# Mutations in a helical minibinder against a bacterial nucleotidyltransferase domain-containing protein

Target sequence: MASQFGLDASVIHRIRETLAGFPEIRRAVLYGSRAKGDFRPGSDIDLTLDTEGDTSLGFLYRVMEAIEELDLIYSFDISLFAHIENENLIEHIERVGVAFYHAETFAAEQAEKGRRLIYSEQSYQSEA

Starting binder, 64 residues: VRILRRFVRRIIRNSSNEEIFKELKEFIRYYIKQAKKKGDKEATREAEKLYREFVRYYRRFLRR

A model of the two together, with the target as the first chain:
Amino acid sequence: MASQFGLDASVIHRIRETLAGFPEIRRAVLYGSRAKGDFRPGSDIDLTLDTEGDTSLGFLYRVMEAIEELDLIYSFDISLFAHIENENLIEHIERVGVAFYHAETFAAEQAEKGRRLIYSEQSYQSEA
Amino acid sequence: VRILRRFVRRIIRNSSNEEIFKELKEFIRYYIKQAKKKGDKEATREAEKLYREFVRYYRRFLRR
């Protein structure tokens, strides 16, 4: 409903839902122009991932593939934070980065949303 | 191959880690092997071209 980062709420949710399909992803941080608020309509969505366990390039490729399958109009720059060595980029992320996704918070929100959808559908008809 | 080419480009932009580039080289080789097994000649040809481009970049990186 409300837009953030120059993105519709539905777009944000679809991205988060896709990330939730990868249990290894514990957190995603948005950085770059969309985090700073000086983006243009064509600006990349810059995400870096905080993961548990082995951070292989094969894993990162699978995540990128899943995001590309959403067929959104946006360009994504997705990385694993553990792979970033550029000090200027690290400082930028630490300075302007905004939590975009937390696995535990998202799971809690989906459980609550599921309850609200059930009640919305059932409030006038039936309860499961 | 388009997704692979974009993936490689972004890794190069975001890292200068020799171990990551070594892993990337092996990943492209794996991709080529899988494309050949599927008989996807276009994907094979494009991925082999990408591999050669990456190896050339990597050699310059090793030299500094």

The site on this nucleotidyltransferase domain-containing protein has three parts. A target helix presents a hydrophobic face of L57, L60, Y61 and M64, followed by the acidic E68. A strand contributes D77, and a short helix and loop supply H83 and E85.

On binder helix 1, I3, L4, F7 and I11 meet the hydrophobic face, while R6 and R10 form salt bridges with target E68 and D77, respectively. Binder N17, in the connecting loop, hydrogen bonds to target E85. Binder helix 2 brings I20, E23 and L24 against target L57, and F27 against target G58 and Y61.

All structures and effects on binding are computational predictions, not measurements. Each round mutates the best design so far, called the template, and mutations always refer to the binder.

## Round 1: I3K+R10N+S16Y

I3K+R10N+S16Y is inferior to the starting design by the score. In the template, binder I3 rests on target Y61 and E68, binder R10 pairs with target D77, and binder S16 grazes target E85. The mutations put a charge at a hydrophobic contact, remove another from a salt bridge and enlarge a loop residue. The variant cannot be placed reliably, and the three effects cannot be separated.

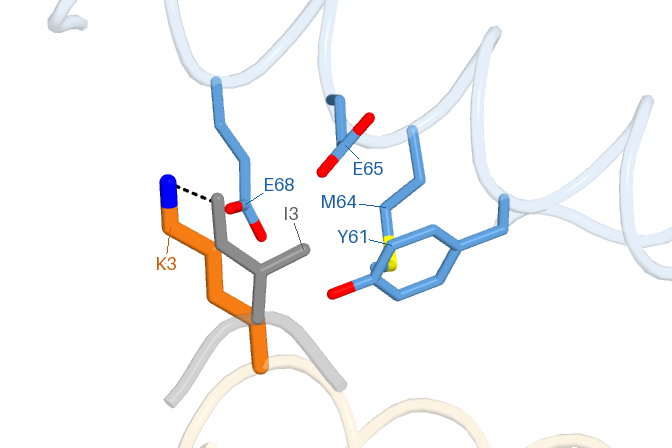
I3K beside target Y61, M64, E65 and E68, with the old side chain gray, the new one orange and target residues blue. Throughout, dashed lines are the polar contacts of just the one model drawn; the text goes by what most predictions agree on, which may be fewer bonds.

## Round 2: I20L

By the score, I20L is about level with the template, which stays in place. Either isomer lies against target L57 and H83, so moving the side-chain branch appears to matter little in this background.

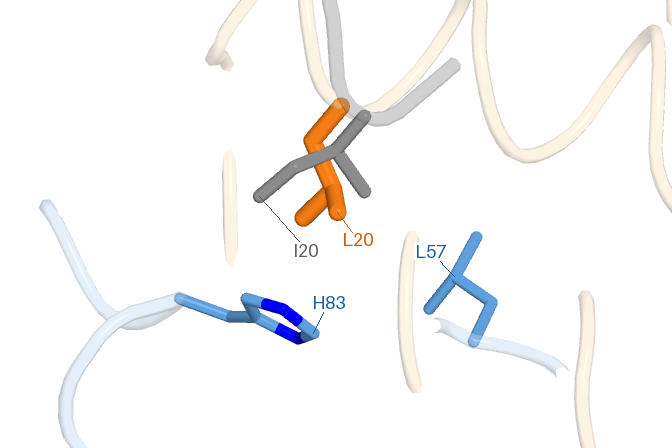
I20L with target L57 and H83.

## Round 3: L4N+F7L+I20Q

The score rates L4N+F7L+I20Q inferior. Beforehand, binder L4 touches target Y61, binder F7 spans the hydrophobic face, and binder I20 meets target L57 and H83. Afterward, the binding geometry is uncertain. Amides are costly to bury without hydrogen-bond partners, which may count against N4 and Q20, although this round isolates neither.

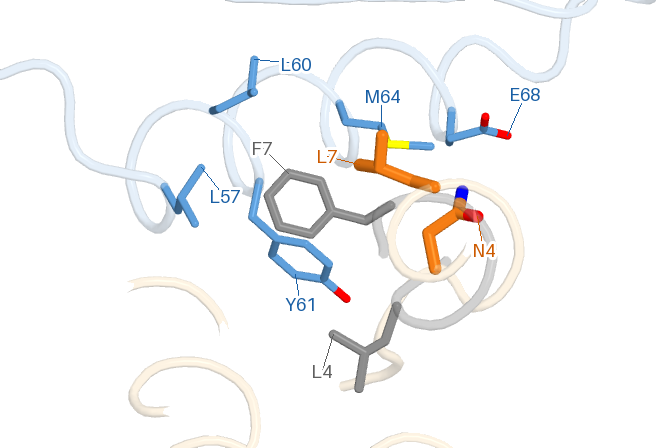
F7L and L4N, overlaid on the template's pose, with target L57, L60, Y61, M64 and E68.

## Round 4: L4Y+E23Y+Y31V

L4Y+E23Y+Y31V also proves inferior by the score. Template L4 lies against target Y61, which binder Y31 only brushes, and binder E23 hydrogen bonds to the backbone of target L57. A bulky tyrosine may be unable to reproduce that carboxylate's bond, but the variant has no dependable pose in which to check this.

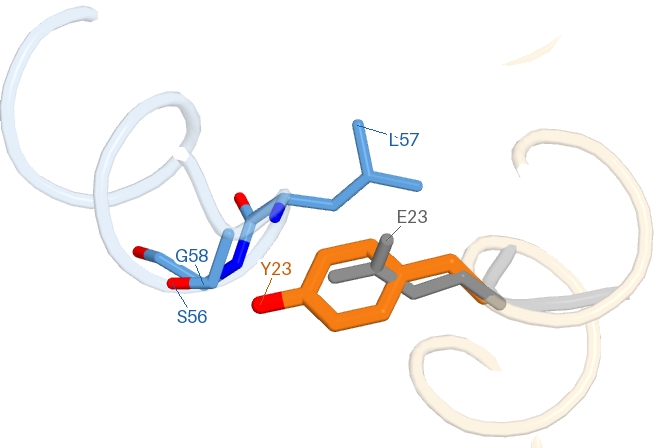
E23Y, overlaid on the template's pose, with target S56, L57 and G58.

## Round 5: Y31N

Y31N leaves the score essentially unchanged and is not kept. The marginal contact between binder Y31 and target Y61 disappears, and asparagine finds no consistent partner. This helix 2 position seems peripheral to the interface.

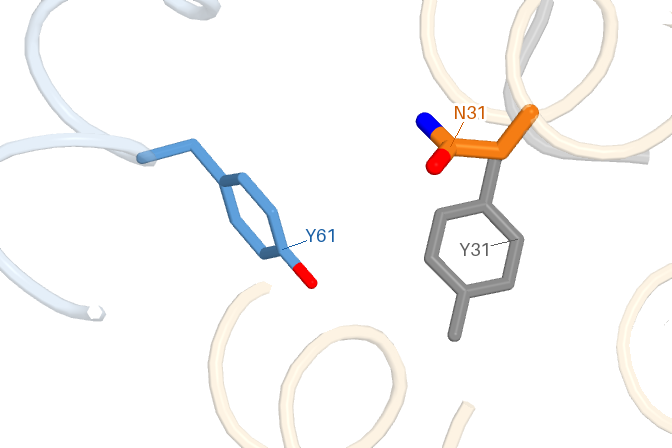
Binder Y31N near target Y61.

## Round 6: L24N

With L24N, the design is inferior by the score. Binder L24 is one of several side chains surrounding target L57, and the asparagine variant has no well-defined placement. Since the two residues have similar shapes, the likely problem is polarity within a hydrophobic cluster.

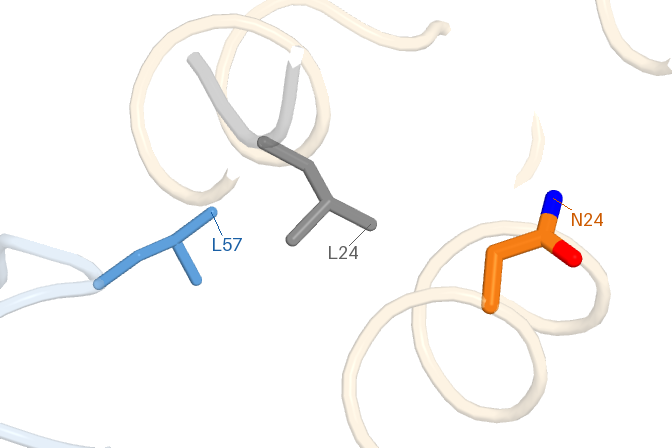
L24N, overlaid on the template's pose, with target L57.

## Round 7: F7E

F7E is inferior by the score, so the starting design remains the template. Binder F7 sits in the middle of the hydrophobic face, against target L57, L60, Y61 and M64. Glutamate would have to shed water there with no positive partner among those residues, a plausible reason why the variant cannot be positioned with confidence.

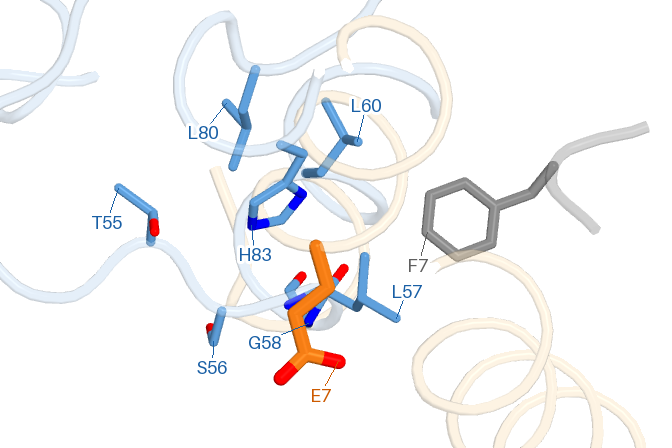
F7E, overlaid on the template's pose, with target residues including L57, L60, L80 and H83.

## Round 8: F7L

F7L is superior by the score and becomes the template. Leucine retains all four target partners of phenylalanine: L57, L60, Y61 and M64. The new contacts appear toward the ends of helix 1, where binder R2 forms a salt bridge with target E68, and binder N14 meets target I84 and makes a backbone hydrogen bond with target E85.

A smaller side chain that is still hydrophobic may let the whole helix settle better. The result also suggests that the loss in round 3 involves L4N, I20Q or both.

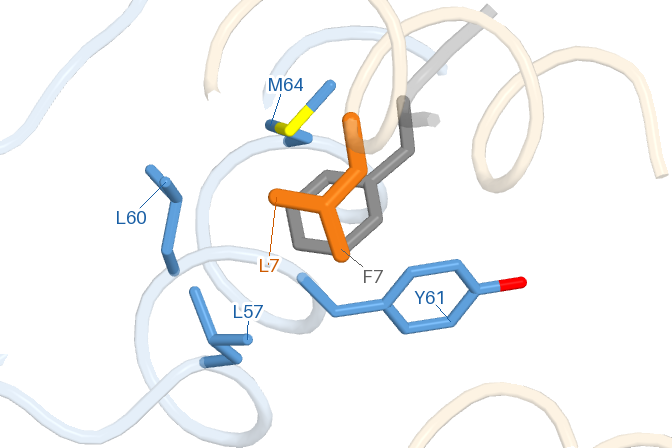
F7L among target L57, L60, Y61 and M64.

## Round 9: F27Y

F27Y scores on a par with the new template and is set aside. Both rings cover target G58 and Y61, where glycine's lack of a side chain presumably leaves room for an aromatic group. The added hydroxyl gains no hydrogen bond to the target.

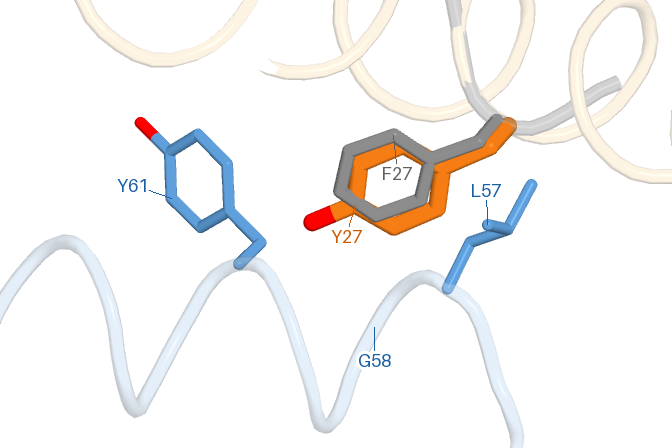
F27Y with target L57, G58 and Y61.

## Round 10: I20L

On the template carrying F7L, I20L is superior by the score and is carried forward. Here binder I20 contacts only target H83, whereas leucine reaches target L57 as well. In round 2, isoleucine already touches both. The mutation probably helps now because there is a missing contact to restore, so a neutral change can be worth revisiting once the interface has shifted.

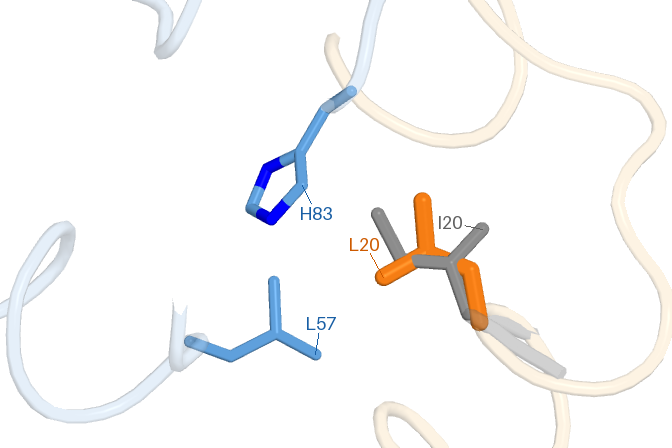
I20L alongside target L57 and H83.

## Round 11: L4M+S15T+E23N

L4M+S15T+E23N is far inferior by the score. In the template, binder L4 only skims target Y61, as binder S15 does target H83 and E85. Binder E23 is more engaged, lying against target L57 and bonding to its backbone. A carboxylate suits the exposed backbone amides at the start of a helix, so the shorter, neutral asparagine is a reasonable suspect. With three mutations and no trustworthy pose, the cause remains open.

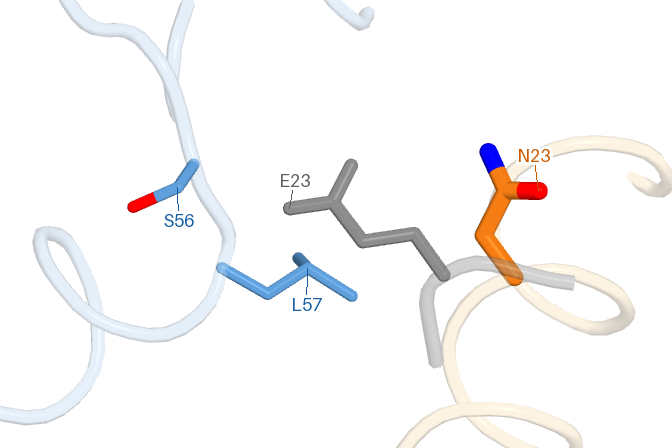
E23N with target S56 and L57.

## Round 12: F27Y

Repeated on the template carrying F7L+I20L, F27Y again makes no clear difference to the score. Either ring now contacts target L57 in addition to G58 and Y61. The hydroxyl appears tolerated but unused, and binder F27 stays.

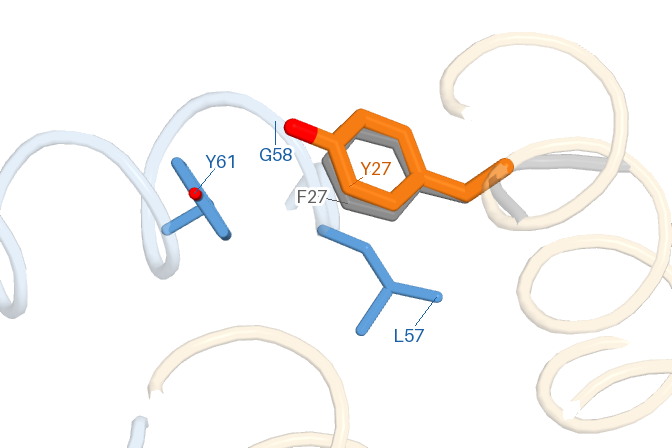
F27Y beside target L57, G58 and Y61.

## Round 13: I11E+R13K+F27V

By the score, I11E+R13K+F27V is far inferior. Template I11 lies against target L57 and H83, binder R13 pairs with target D77, and binder F27 covers target L57, G58 and Y61. The variant's contacts are too uncertain to describe. Charge beside a leucine, a shorter basic side chain and the loss of a broad ring could each contribute.

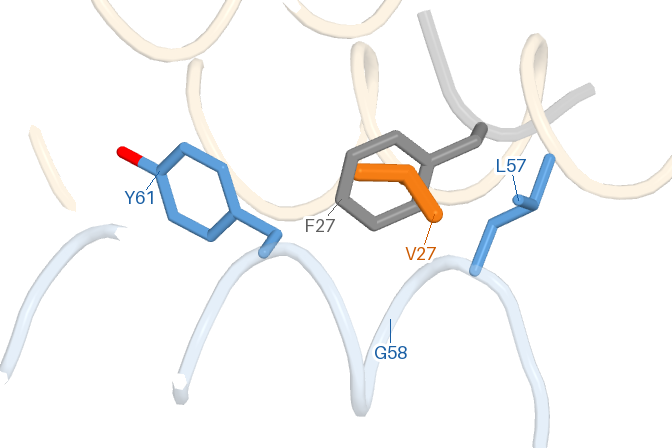
F27V with target L57, G58 and Y61.

## Round 14: N17S

N17S roughly matches the template's score and is not adopted. Binder N17 packs against target E85 and hydrogen bonds to it through both side chain and backbone. Serine keeps only the backbone bond, which suggests that the asparagine side chain adds little.

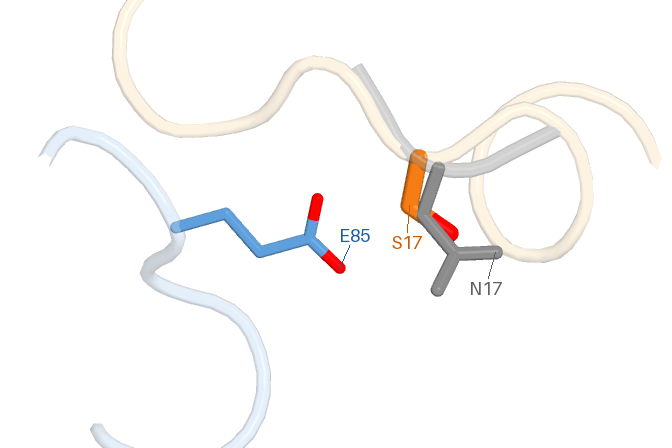
N17S next to target E85.

## Round 15: N14F

N14F gives a design that is inferior by the score. Binder N14 touches target I84 and bonds, backbone to backbone, with target E85 and N86. Phenylalanine preserves these contacts and adds target S79 and L89, but binder R6 no longer packs against target M64. The large ring may displace helix 1, so that extra local packing comes at a cost elsewhere.

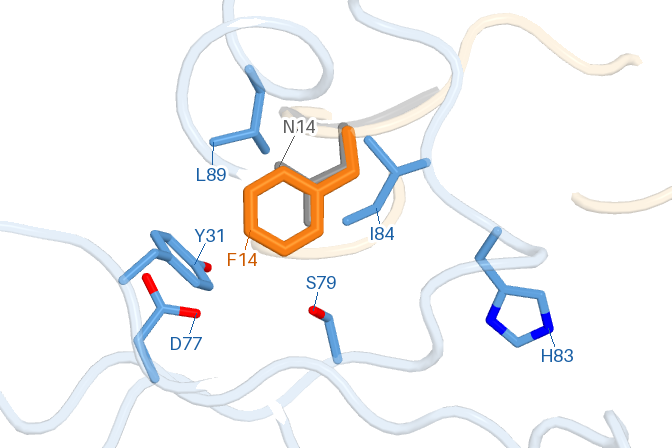
N14F among target Y31, D77, S79, H83, I84 and L89.

## Round 16: L7I

The score places L7I as inferior to the template. Isoleucine keeps target L60, Y61 and M64 but gives up L57. Farther away, binder R13 loses its salt bridge with target D77, and binder N14 and L20 lose their packing on target I84 and L57, respectively. Branching next to the backbone probably changes how the helix sits, implying that shape matters here as well as hydrophobicity.

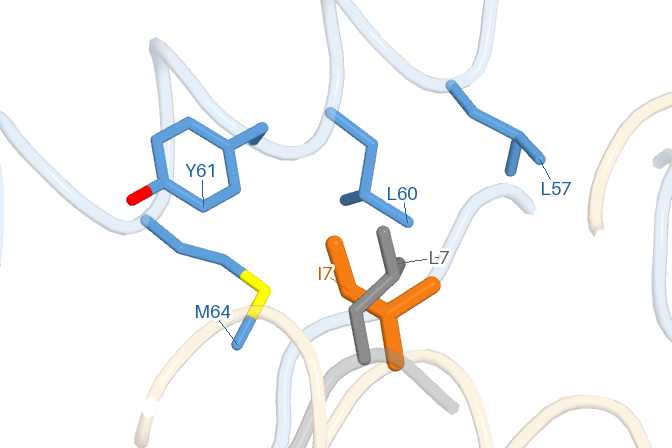
L7I among target L57, L60, Y61 and M64.

## Round 17: R10T+N14V+N17S

R10T+N14V+N17S is superior by the score, and all three mutations enter the template. Binder position 10 trades its salt bridge with target D77 for threonine packing against target S79. Binder V14 keeps the backbone bonds to target E85 and N86, and extends its packing from target I84 to H83 and L89. Binder S17 has only slight contact with target E85, and binder R6 loses its packing on target M64.

Compact side chains may fit this end of the site better. Since N14F loses the same R6 contact, that loss alone cannot explain round 15. N17S is neutral by itself, which points toward R10T, N14V or the combination without singling out one mutation.

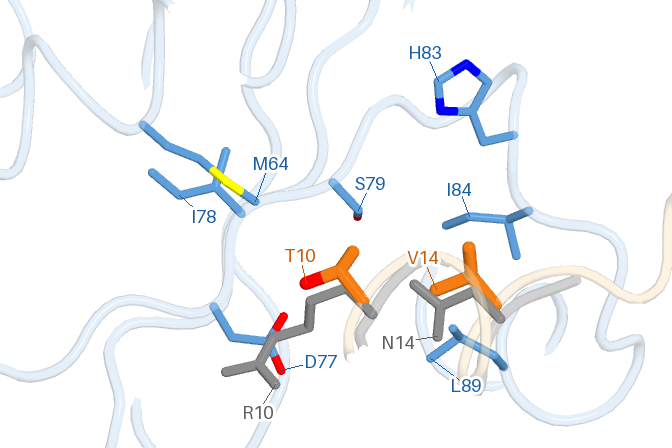
N14V and R10T with target residues including D77, S79, H83, I84 and L89.

## Round 18: I11V+V55M+Y57W

I11V+V55M+Y57W, superior by the score, supplies the next template. Binder I11 lies against target L57 and H83, whereas the shorter valine only grazes L57. Binder positions 55 and 57, on helix 3, have no persistent target contact before or after. The contacts do not explain the gain, and an effect on the binder's own fold is only a possibility.

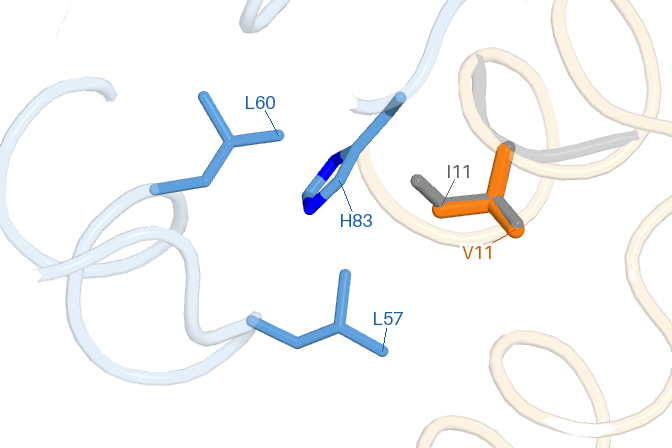
I11V with target L57, L60 and H83.

## Round 19: I3K+L7F+R13A

I3K+L7F+R13A is far inferior by the score and is discarded. Binder I3 contacts target Y61, M64, E65 and E68, of which lysine keeps only E68. Binder A13 cannot form the salt bridge with target D77 and merely brushes target N86. Binder F7 has the same four partners as leucine.

Elsewhere, binder V11 gains packing on target L57, but binder R2, T10 and V14 lose their contacts with target E68, S79 and H83, respectively. Losses along helix 1 fit a reversal of the settling proposed in round 8, although any of the three mutations may contribute.

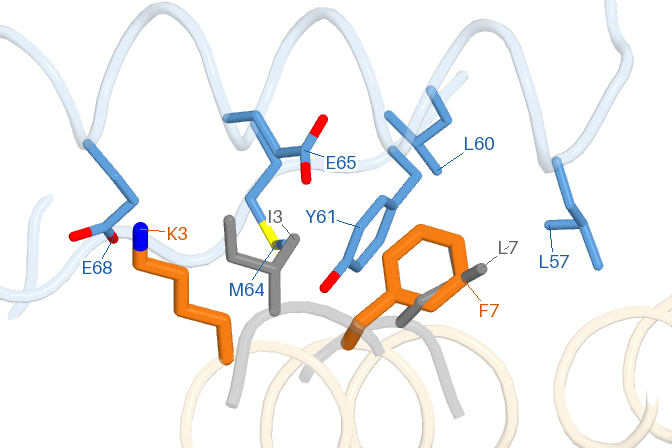
L7F and I3K with target L57, L60, Y61, M64, E65 and E68.

## The resulting design: F7L+R10T+I11V+N14V+N17S+I20L+V55M+Y57W

The template from round 18 is the best design overall. It is far superior to the start by the score, and its interface is predicted with confidence.

Final binder sequence: VRILRRLVRTVIRVSSSEELFKELKEFIRYYIKQAKKKGDKEATREAEKLYREFMRWYRRFLRR

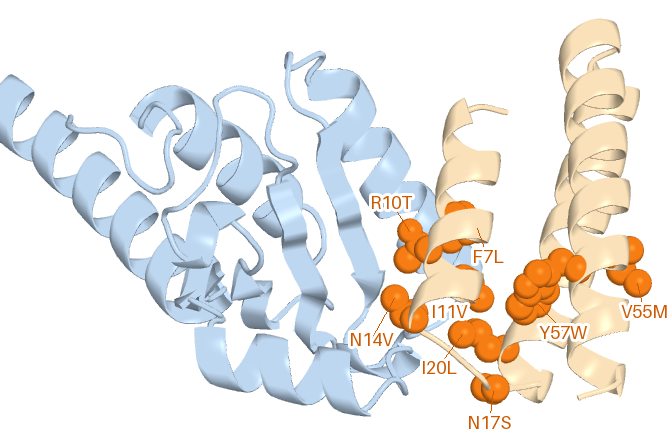
The whole final complex, with the target pale blue, the binder pale orange and side chains that differ from the start as orange spheres.

## What the predictions favor at this site

The predictions favor a closely fitted nonpolar surface against target L57, L60, Y61 and M64. At its center, binder position 7 does best with leucine among the residues tried, and binder I3 extends the coverage along the target helix. On binder helix 2, leucines at 20 and 24 flank target L57, E23 bonds to that residue's backbone, and either phenylalanine or tyrosine at 27 covers target G58 and Y61.

Around this core, the favored design pairs binder R2 and R6 with target E68, and binder R13 with target D77. Compact residues at binder positions 10 and 14, tested together as threonine and valine, meet target S79, H83, I84 and L89. The backbone of binder V14 bonds to target E85 and N86, and binder S16 and S17 add hydrogen bonds to target E85 in the final model.

The predictions disfavor glutamate or isoleucine at binder position 7, a polar amide at 24 and a bulky ring at 14. Replacements of binder I3, R13 or E23 appear only in inferior combinations, so retaining these residues is prudent, although their individual contributions are untested.